# Side-chain edits in a minibinder against a halobacterial DUF7718 protein

The binder covers a surface of strands, helices and loops on a DUF7718 domain-containing protein from Halobacteria. Exposed leucine, proline and phenylalanine side chains make much of this surface nonpolar, with arginines and an aspartate among them.

Target sequence: MHKLRTLSLPTYRGREFFFTVFVEPDPTPFESFSVPADADQWGMSIHFQPDDPYESHVEVARIDTSHGEPHFDHLYASTQRKEWLGHEYTFDDARQRLLSNWRAYADQFSERDAGEF

Starting design, a 94-residue minibinder: SIYDVRLTYPQAVFILVGTVELVLGDKNGEKMEEFLDKNAKSLGIDPDDTIGGITYKDVKKAMLRFMKEEKVSKENQDIILKELVQFFREAEAQ

Predicted starting complex, target first:
Amino acid sequence: MHKLRTLSLPTYRGREFFFTVFVEPDPTPFESFSVPADADQWGMSIHFQPDDPYESHVEVARIDTSHGEPHFDHLYASTQRKEWLGHEYTFDDARQRLLSNWRAYADQFSERDAGEF
Amino acid sequence: SIYDVRLTYPQAVFILVGTVELVLGDKNGEKMEEFLDKNAKSLGIDPDDTIGGITYKDVKKAMLRFMKEEKVSKENQDIILKELVQFFREAEAQ
């Protein structure tokens, strides 16, 4: 999937957090803000910048359609469980869920052994 | 400078509606579209502009008025305004 857009979220717990949206196929110029009406492949992620700027961003939560059905990867949880959401789960449902709850995910991530995947 | 970027009306609508849709959802994106249909001229934005006269200042003014009318939270306002700046930086680089 190709990155459509990354939003900067407020600094939280001393870390810079981000919300990134992905789509497939590649968006054309000026389609970078919206998921095309007929796009079957989308994803989104809450992630943060580690203290070391040369390290990759760490994902704490992800929702995507990469396996043919929307699913939520609970990456902040110690079990890192996958929740299957159903074919009717929309991009808007996913966006609202992640943007409404990202601090709670960050809190749970910080309460486990951070960086263990 | 982002103050040198000039947009056509369709480009300005795309940025305004798209940013609202991404942060606030599809329903609020529709409200932004309706807001622009009603208010663009009074905000000094020419809805027939196909040549590129719309500036960052015009776009920010429209967004601020929309967010005030819709009582958008301070946190979401900050996210939206950061995204507007970033978009104009990207447009500047092209």

The binder meets the target mainly through helices 1 and 4, which both reach target Arg5 and Leu7 on a strand and target Phe33 on a helix. Each trial edits the template, meaning the best design so far. All structures and outcomes here are computed predictions, and binding has not been measured.

Trial 1. K82Y is disfavored by the calculation. Binder Lys82, on helix 4, only grazes target Ser8, and with tyrosine there the binder cannot be placed reliably. The rigid ring may fit less easily beside the strand than a flexible lysine, though so faint a contact explains little.

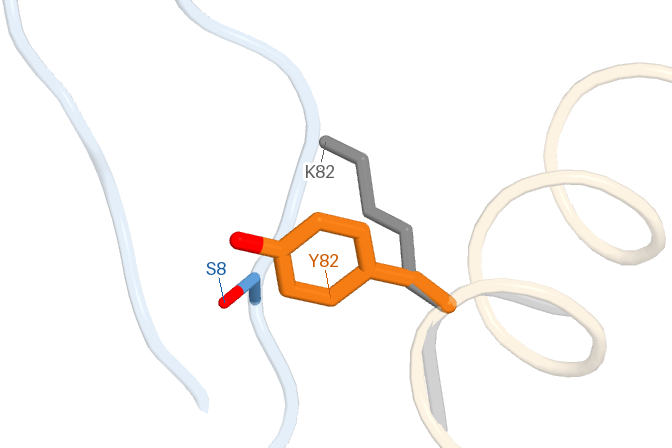
K82Y near target Ser8, with the variant laid onto the template's pose, the old side chain in gray, the new one in orange and the target residue in blue. Each close-up shows one of several predicted models, with close polar atoms joined by dashes; only those that persist from model to model count as bonds in the text.

Trial 2. D26K gives a better predicted binder. On helix 2, binder Asp26 holds a negative charge close to that of target Asp92, whereas Lys26 makes a backbone hydrogen bond to that residue. Relief of the repulsion is the likely benefit, and D26K enters the template.

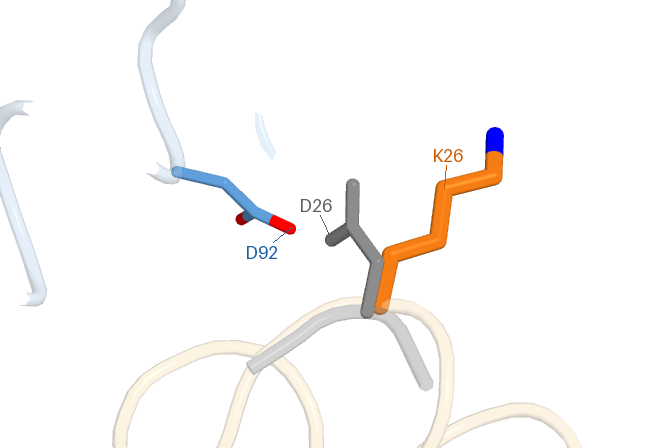
D26K beside target Asp92.

Trial 3. E75R is expected to hurt badly. Binder Glu75, on helix 4, rests against target Pro10, hydrogen-bonds to Trp102 and forms a salt bridge with Arg103. The variant has no dependable pose, plausibly because an attractive charge pair becomes two arginines facing each other.

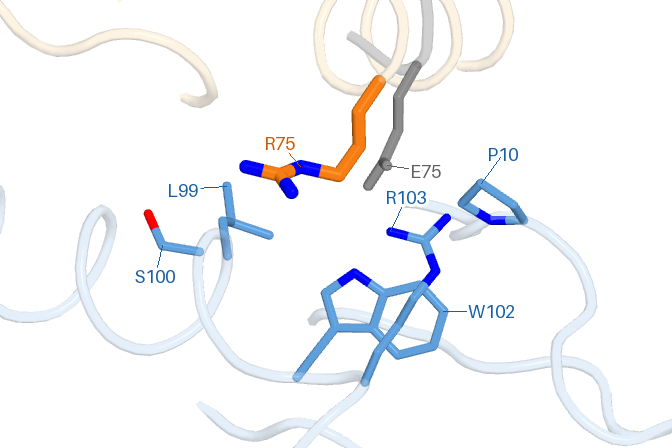
E75R with target Pro10, Trp102, Arg103 and their neighbors.

Trial 4. I79K makes a far poorer predicted binder. Binder Ile79, a turn further along helix 4, nestles against target Leu7, Leu9 and Pro10, while the lysine variant finds no convincing placement. Burying a charge among these nonpolar groups would strip it of water with little in return.

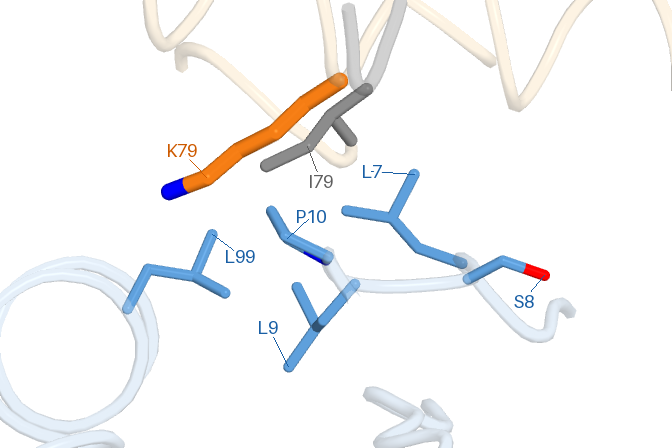
I79K with target Leu7, Ser8, Leu9, Pro10 and Leu99.

Trial 5. The calculation disfavors G18E. Binder Gly18, on helix 1, just brushes target Phe33, and with glutamate the arrangement of the complex becomes uncertain. Having no side chain, glycine may permit a close approach that a larger, charged residue obstructs.

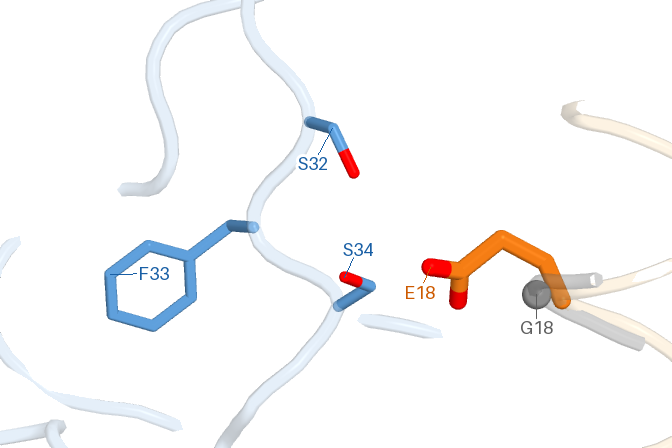
G18E near target Ser32, Phe33 and Ser34.

Trial 6. V23F yields a poorer predicted binder. Binder Val23, on helix 1, contacts target Leu7 and makes a backbone hydrogen bond to Arg95. No trustworthy pose emerges with phenylalanine. Both side chains are nonpolar, so size or shape is the probable difficulty.

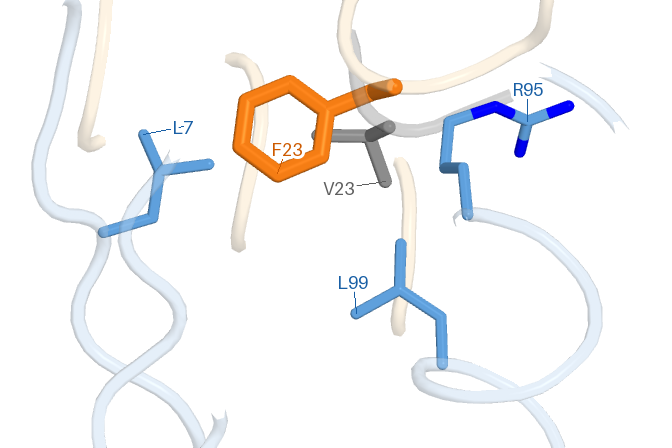
V23F with target Leu7, Arg95 and Leu99.

Trial 7. E75P is strongly disfavored by the calculation. The variant cannot be positioned with confidence, and proline has no way to reproduce the bonds from binder Glu75 to target Trp102 and Arg103. Its constrained backbone may also disturb helix 4.

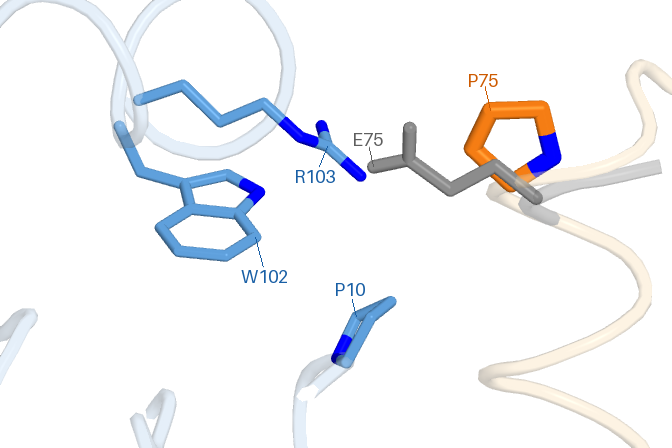
E75P with target Pro10, Trp102 and Arg103.

Trial 8. V85R leaves predicted binding about the same. Although binder position 85 lies on helix 4, neither valine nor arginine keeps a contact with the target, which fits the neutral result. The template retains valine.

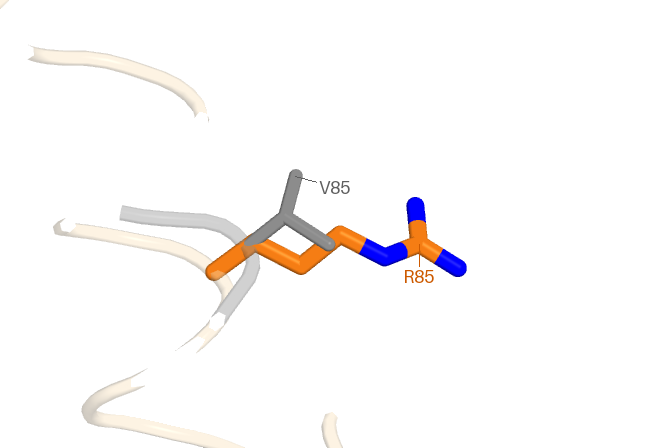
V85R, with no target residue close enough to be drawn.

Trial 9. A91L is expected to help greatly. Neither alanine nor leucine at this position on binder helix 4 touches the target consistently in this comparison, so the contacts do not explain the gain. Leucine might improve packing within the binder or extend its nonpolar face. A91L joins D26K in the template.

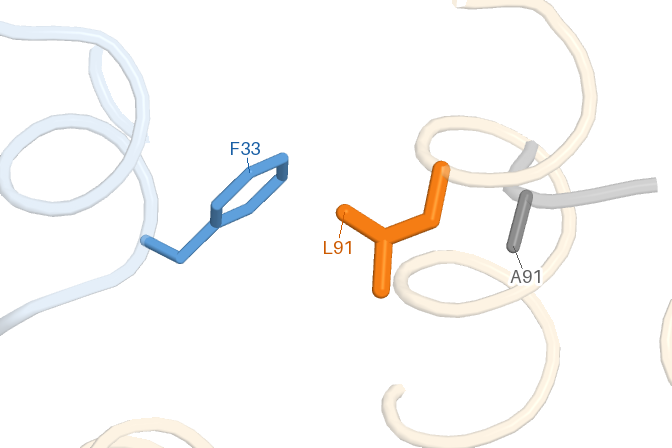
A91L near target Phe33.

Trial 10. With E21M, the design is a much poorer predicted binder. Binder Glu21, on helix 1, lies against target Val35, whereas methionine only skims Phe33, Ser34 and Arg95. Trading a steady contact for glancing ones may account for some of the loss.

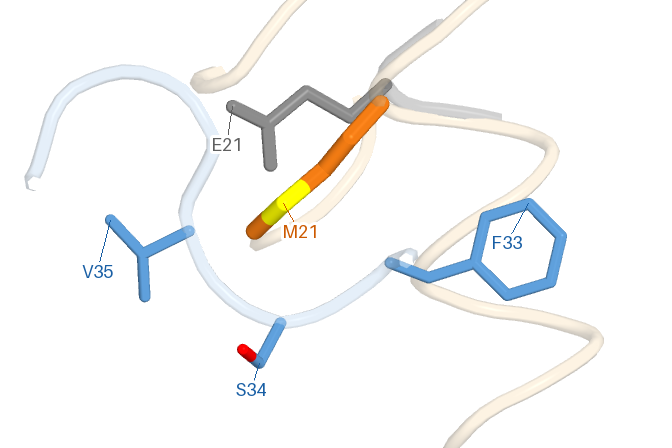
E21M with target Phe33, Ser34 and Val35.

Trial 11. The calculation strongly favors F87I. Binder Phe87, on helix 4, touches target Arg5 and Phe33, and isoleucine keeps only the Phe33 contact. Elsewhere, binder Ile15 gains packing against target Phe33, as does binder Lys26 against target Asp92. The smaller side chain may let the rest of the binder seat more closely. F87I is carried forward with D26K and A91L.

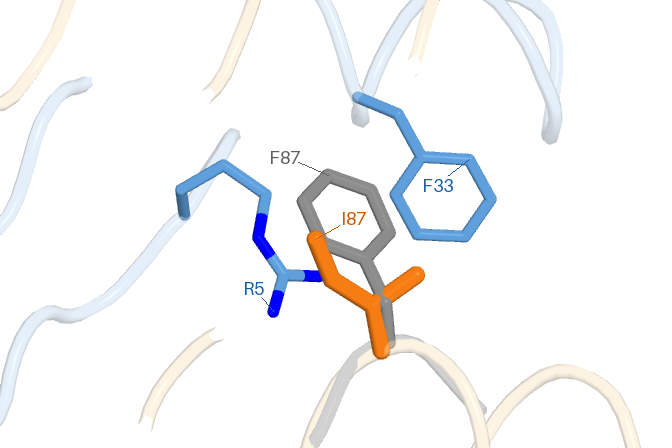
F87I with target Arg5 and Phe33.

Trial 12. I15W is expected to hurt a great deal. Binder Ile15, on helix 1, contacts both target Phe30 and Phe33, but tryptophan reaches only Phe33. Although binder Phe14 picks up target Ser32, binder Gln11, Lys26 and Leu91 lose the packing they have in this template against target Phe30, Asp92 and Phe33, respectively. Such scattered losses suggest that the bulky ring shifts the binder in its site.

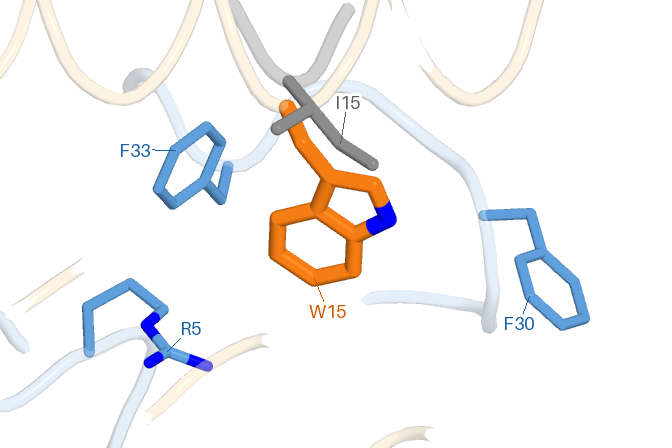
I15W with target Arg5, Phe30 and Phe33.

Trial 13. E75F produces a far poorer predicted binder. The phenylalanine lies against target Pro10, Trp102 and Arg103, but the glutamate's salt bridge to Arg103 is gone, and binder Lys26 loses its packing against target Asp92. Arginine, proline and phenylalanine all remove the negative charge at position 75, making that the simplest explanation for their shared outcome.

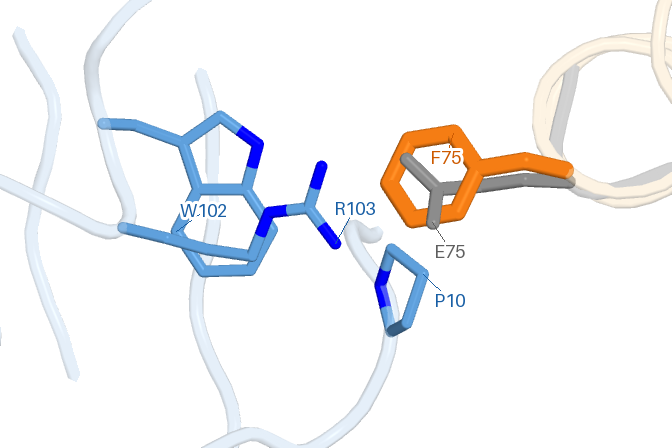
E75F with target Pro10, Trp102 and Arg103.

Trial 14. The calculation is essentially indifferent to E21Y. Tyrosine keeps the glutamate's contact with target Val35 and adds target Phe91 and Asp92. Binder Leu7, Leu22 and Ile87 also gain contacts with target Phe30, Phe19 and Arg5, respectively, without net benefit. Set beside E21M, this suggests that reaching Val35 matters more here than carrying a charge. Glu21 stays in the template.

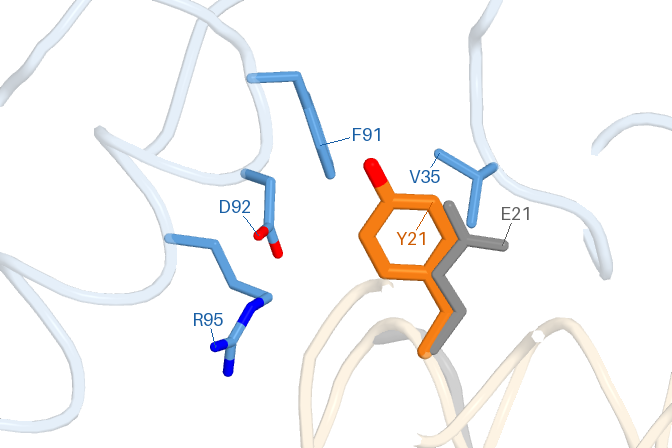
E21Y with target Val35, Phe91, Asp92 and Arg95.

Trial 15. L22K is heavily disfavored by the calculation. Binder Leu22, on helix 1, sits against target Arg5 and Leu7, and the lysine variant has no reliable binding geometry. Lysine would put a positive charge beside both an arginine and a nonpolar side chain, and probably suits neither.

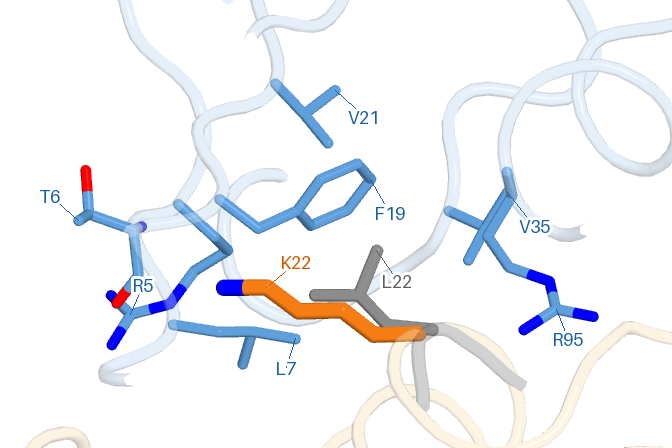
L22K, laid onto the template's pose, among target residues including Arg5, Leu7, Phe19 and Arg95.

Trial 16. I51E is expected neither to help nor to hurt appreciably. Position 51 sits in a binder loop, where neither side chain makes a lasting contact with the target. That presumably explains why so large a chemical change is tolerated. The edit is not kept.

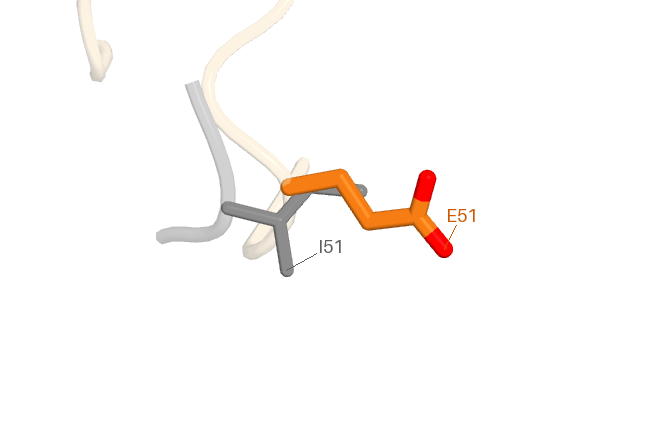
I51E, with no target residue near enough to appear.

Trial 17. I79Q leaves a much poorer predicted binder. In this template, binder Ile79 presses against target Leu7. Glutamine instead hydrogen-bonds to the backbone of target Ser8, and binder Glu75 loses its contact with target Pro10. As with I79K, a polar side chain seems unable to replace nonpolar packing here, even when it finds a bonding partner.

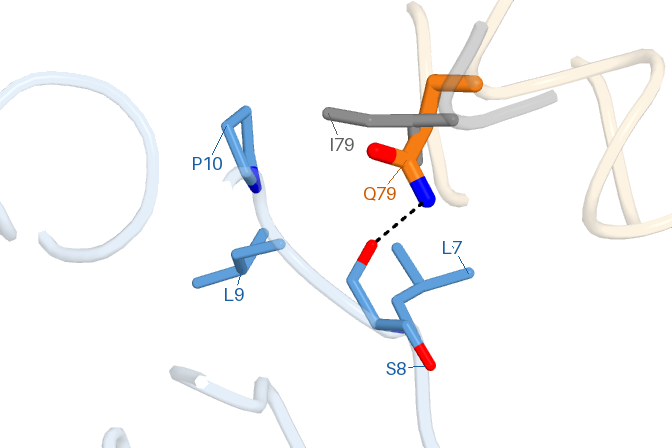
I79Q with target Leu7, Ser8, Leu9 and Pro10.

Trial 18. F14A makes little difference to predicted binding. Binder Phe14, on helix 1, leans on target Phe30, while alanine makes only marginal contact with Phe30 and Phe33. Binder Ile15 loses target Phe30 and binder Leu91 loses target Phe33, but binder Leu22 and Ile87 gain target Phe19 and Arg5, respectively. These shifts may offset one another, and the template keeps Phe14.

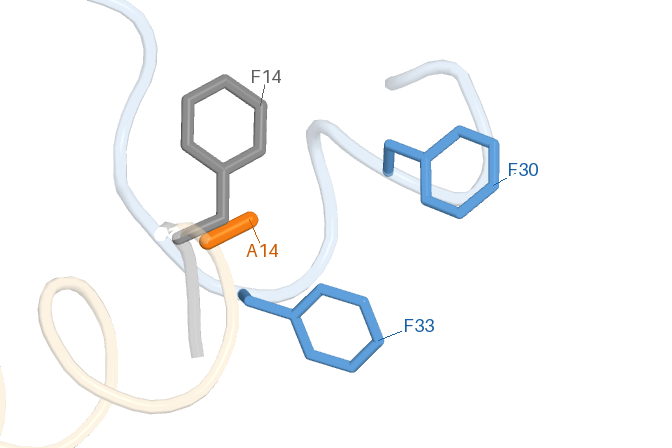
F14A with target Phe30 and Phe33.

The best design overall is the template from trial 11, which carries D26K, F87I and A91L. It is a far better predicted binder than the starting design, and its interface is modelled with confidence.

Final sequence: SIYDVRLTYPQAVFILVGTVELVLGKKNGEKMEEFLDKNAKSLGIDPDDTIGGITYKDVKKAMLRFMKEEKVSKENQDIILKELVQIFRELEAQ

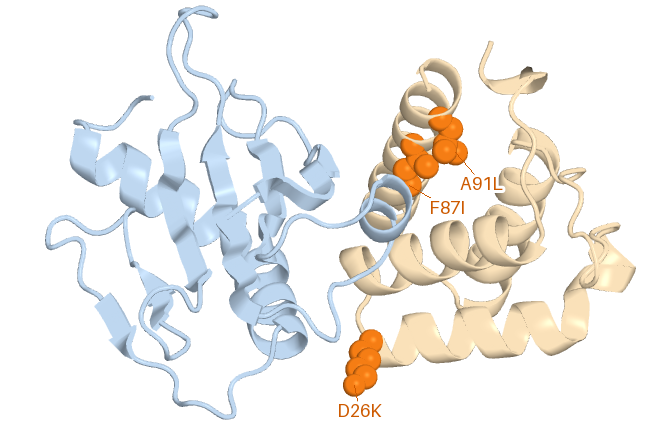
The final complex, with the target in pale blue, the binder in pale orange and the side chains changed by D26K, F87I and A91L as orange spheres.

Against this target, the predictions favor a nonpolar face built largely from medium-sized aliphatic side chains. Binder Leu22, Val23 and Ile79 cover target Leu7, while binder Ile15, Ile87 and Leu91 cover the patch formed by target Phe30 and Phe33. Size appears to matter in both directions, since isoleucine is preferred to phenylalanine at binder position 87 and leucine to alanine at 91. Position 21 does best with a side chain that reaches target Val35, as glutamate and tyrosine both do.

Around that face, the predictions favor complementary charges: binder Glu75 opposite target Arg103, and lysine over aspartate at binder position 26 beside target Asp92. Binder Glu83 and Glu90 form modelled salt bridges with target Arg5, though no trial tests them. The binder edits to avoid, on these predictions, are removing the acid at 75, placing polar or charged side chains at 79, and introducing lysine at 22, glutamate at 18, methionine at 21 or large aromatic rings at 15, 23 and 82. Positions 14, 51 and 85 each tolerate the one replacement tried.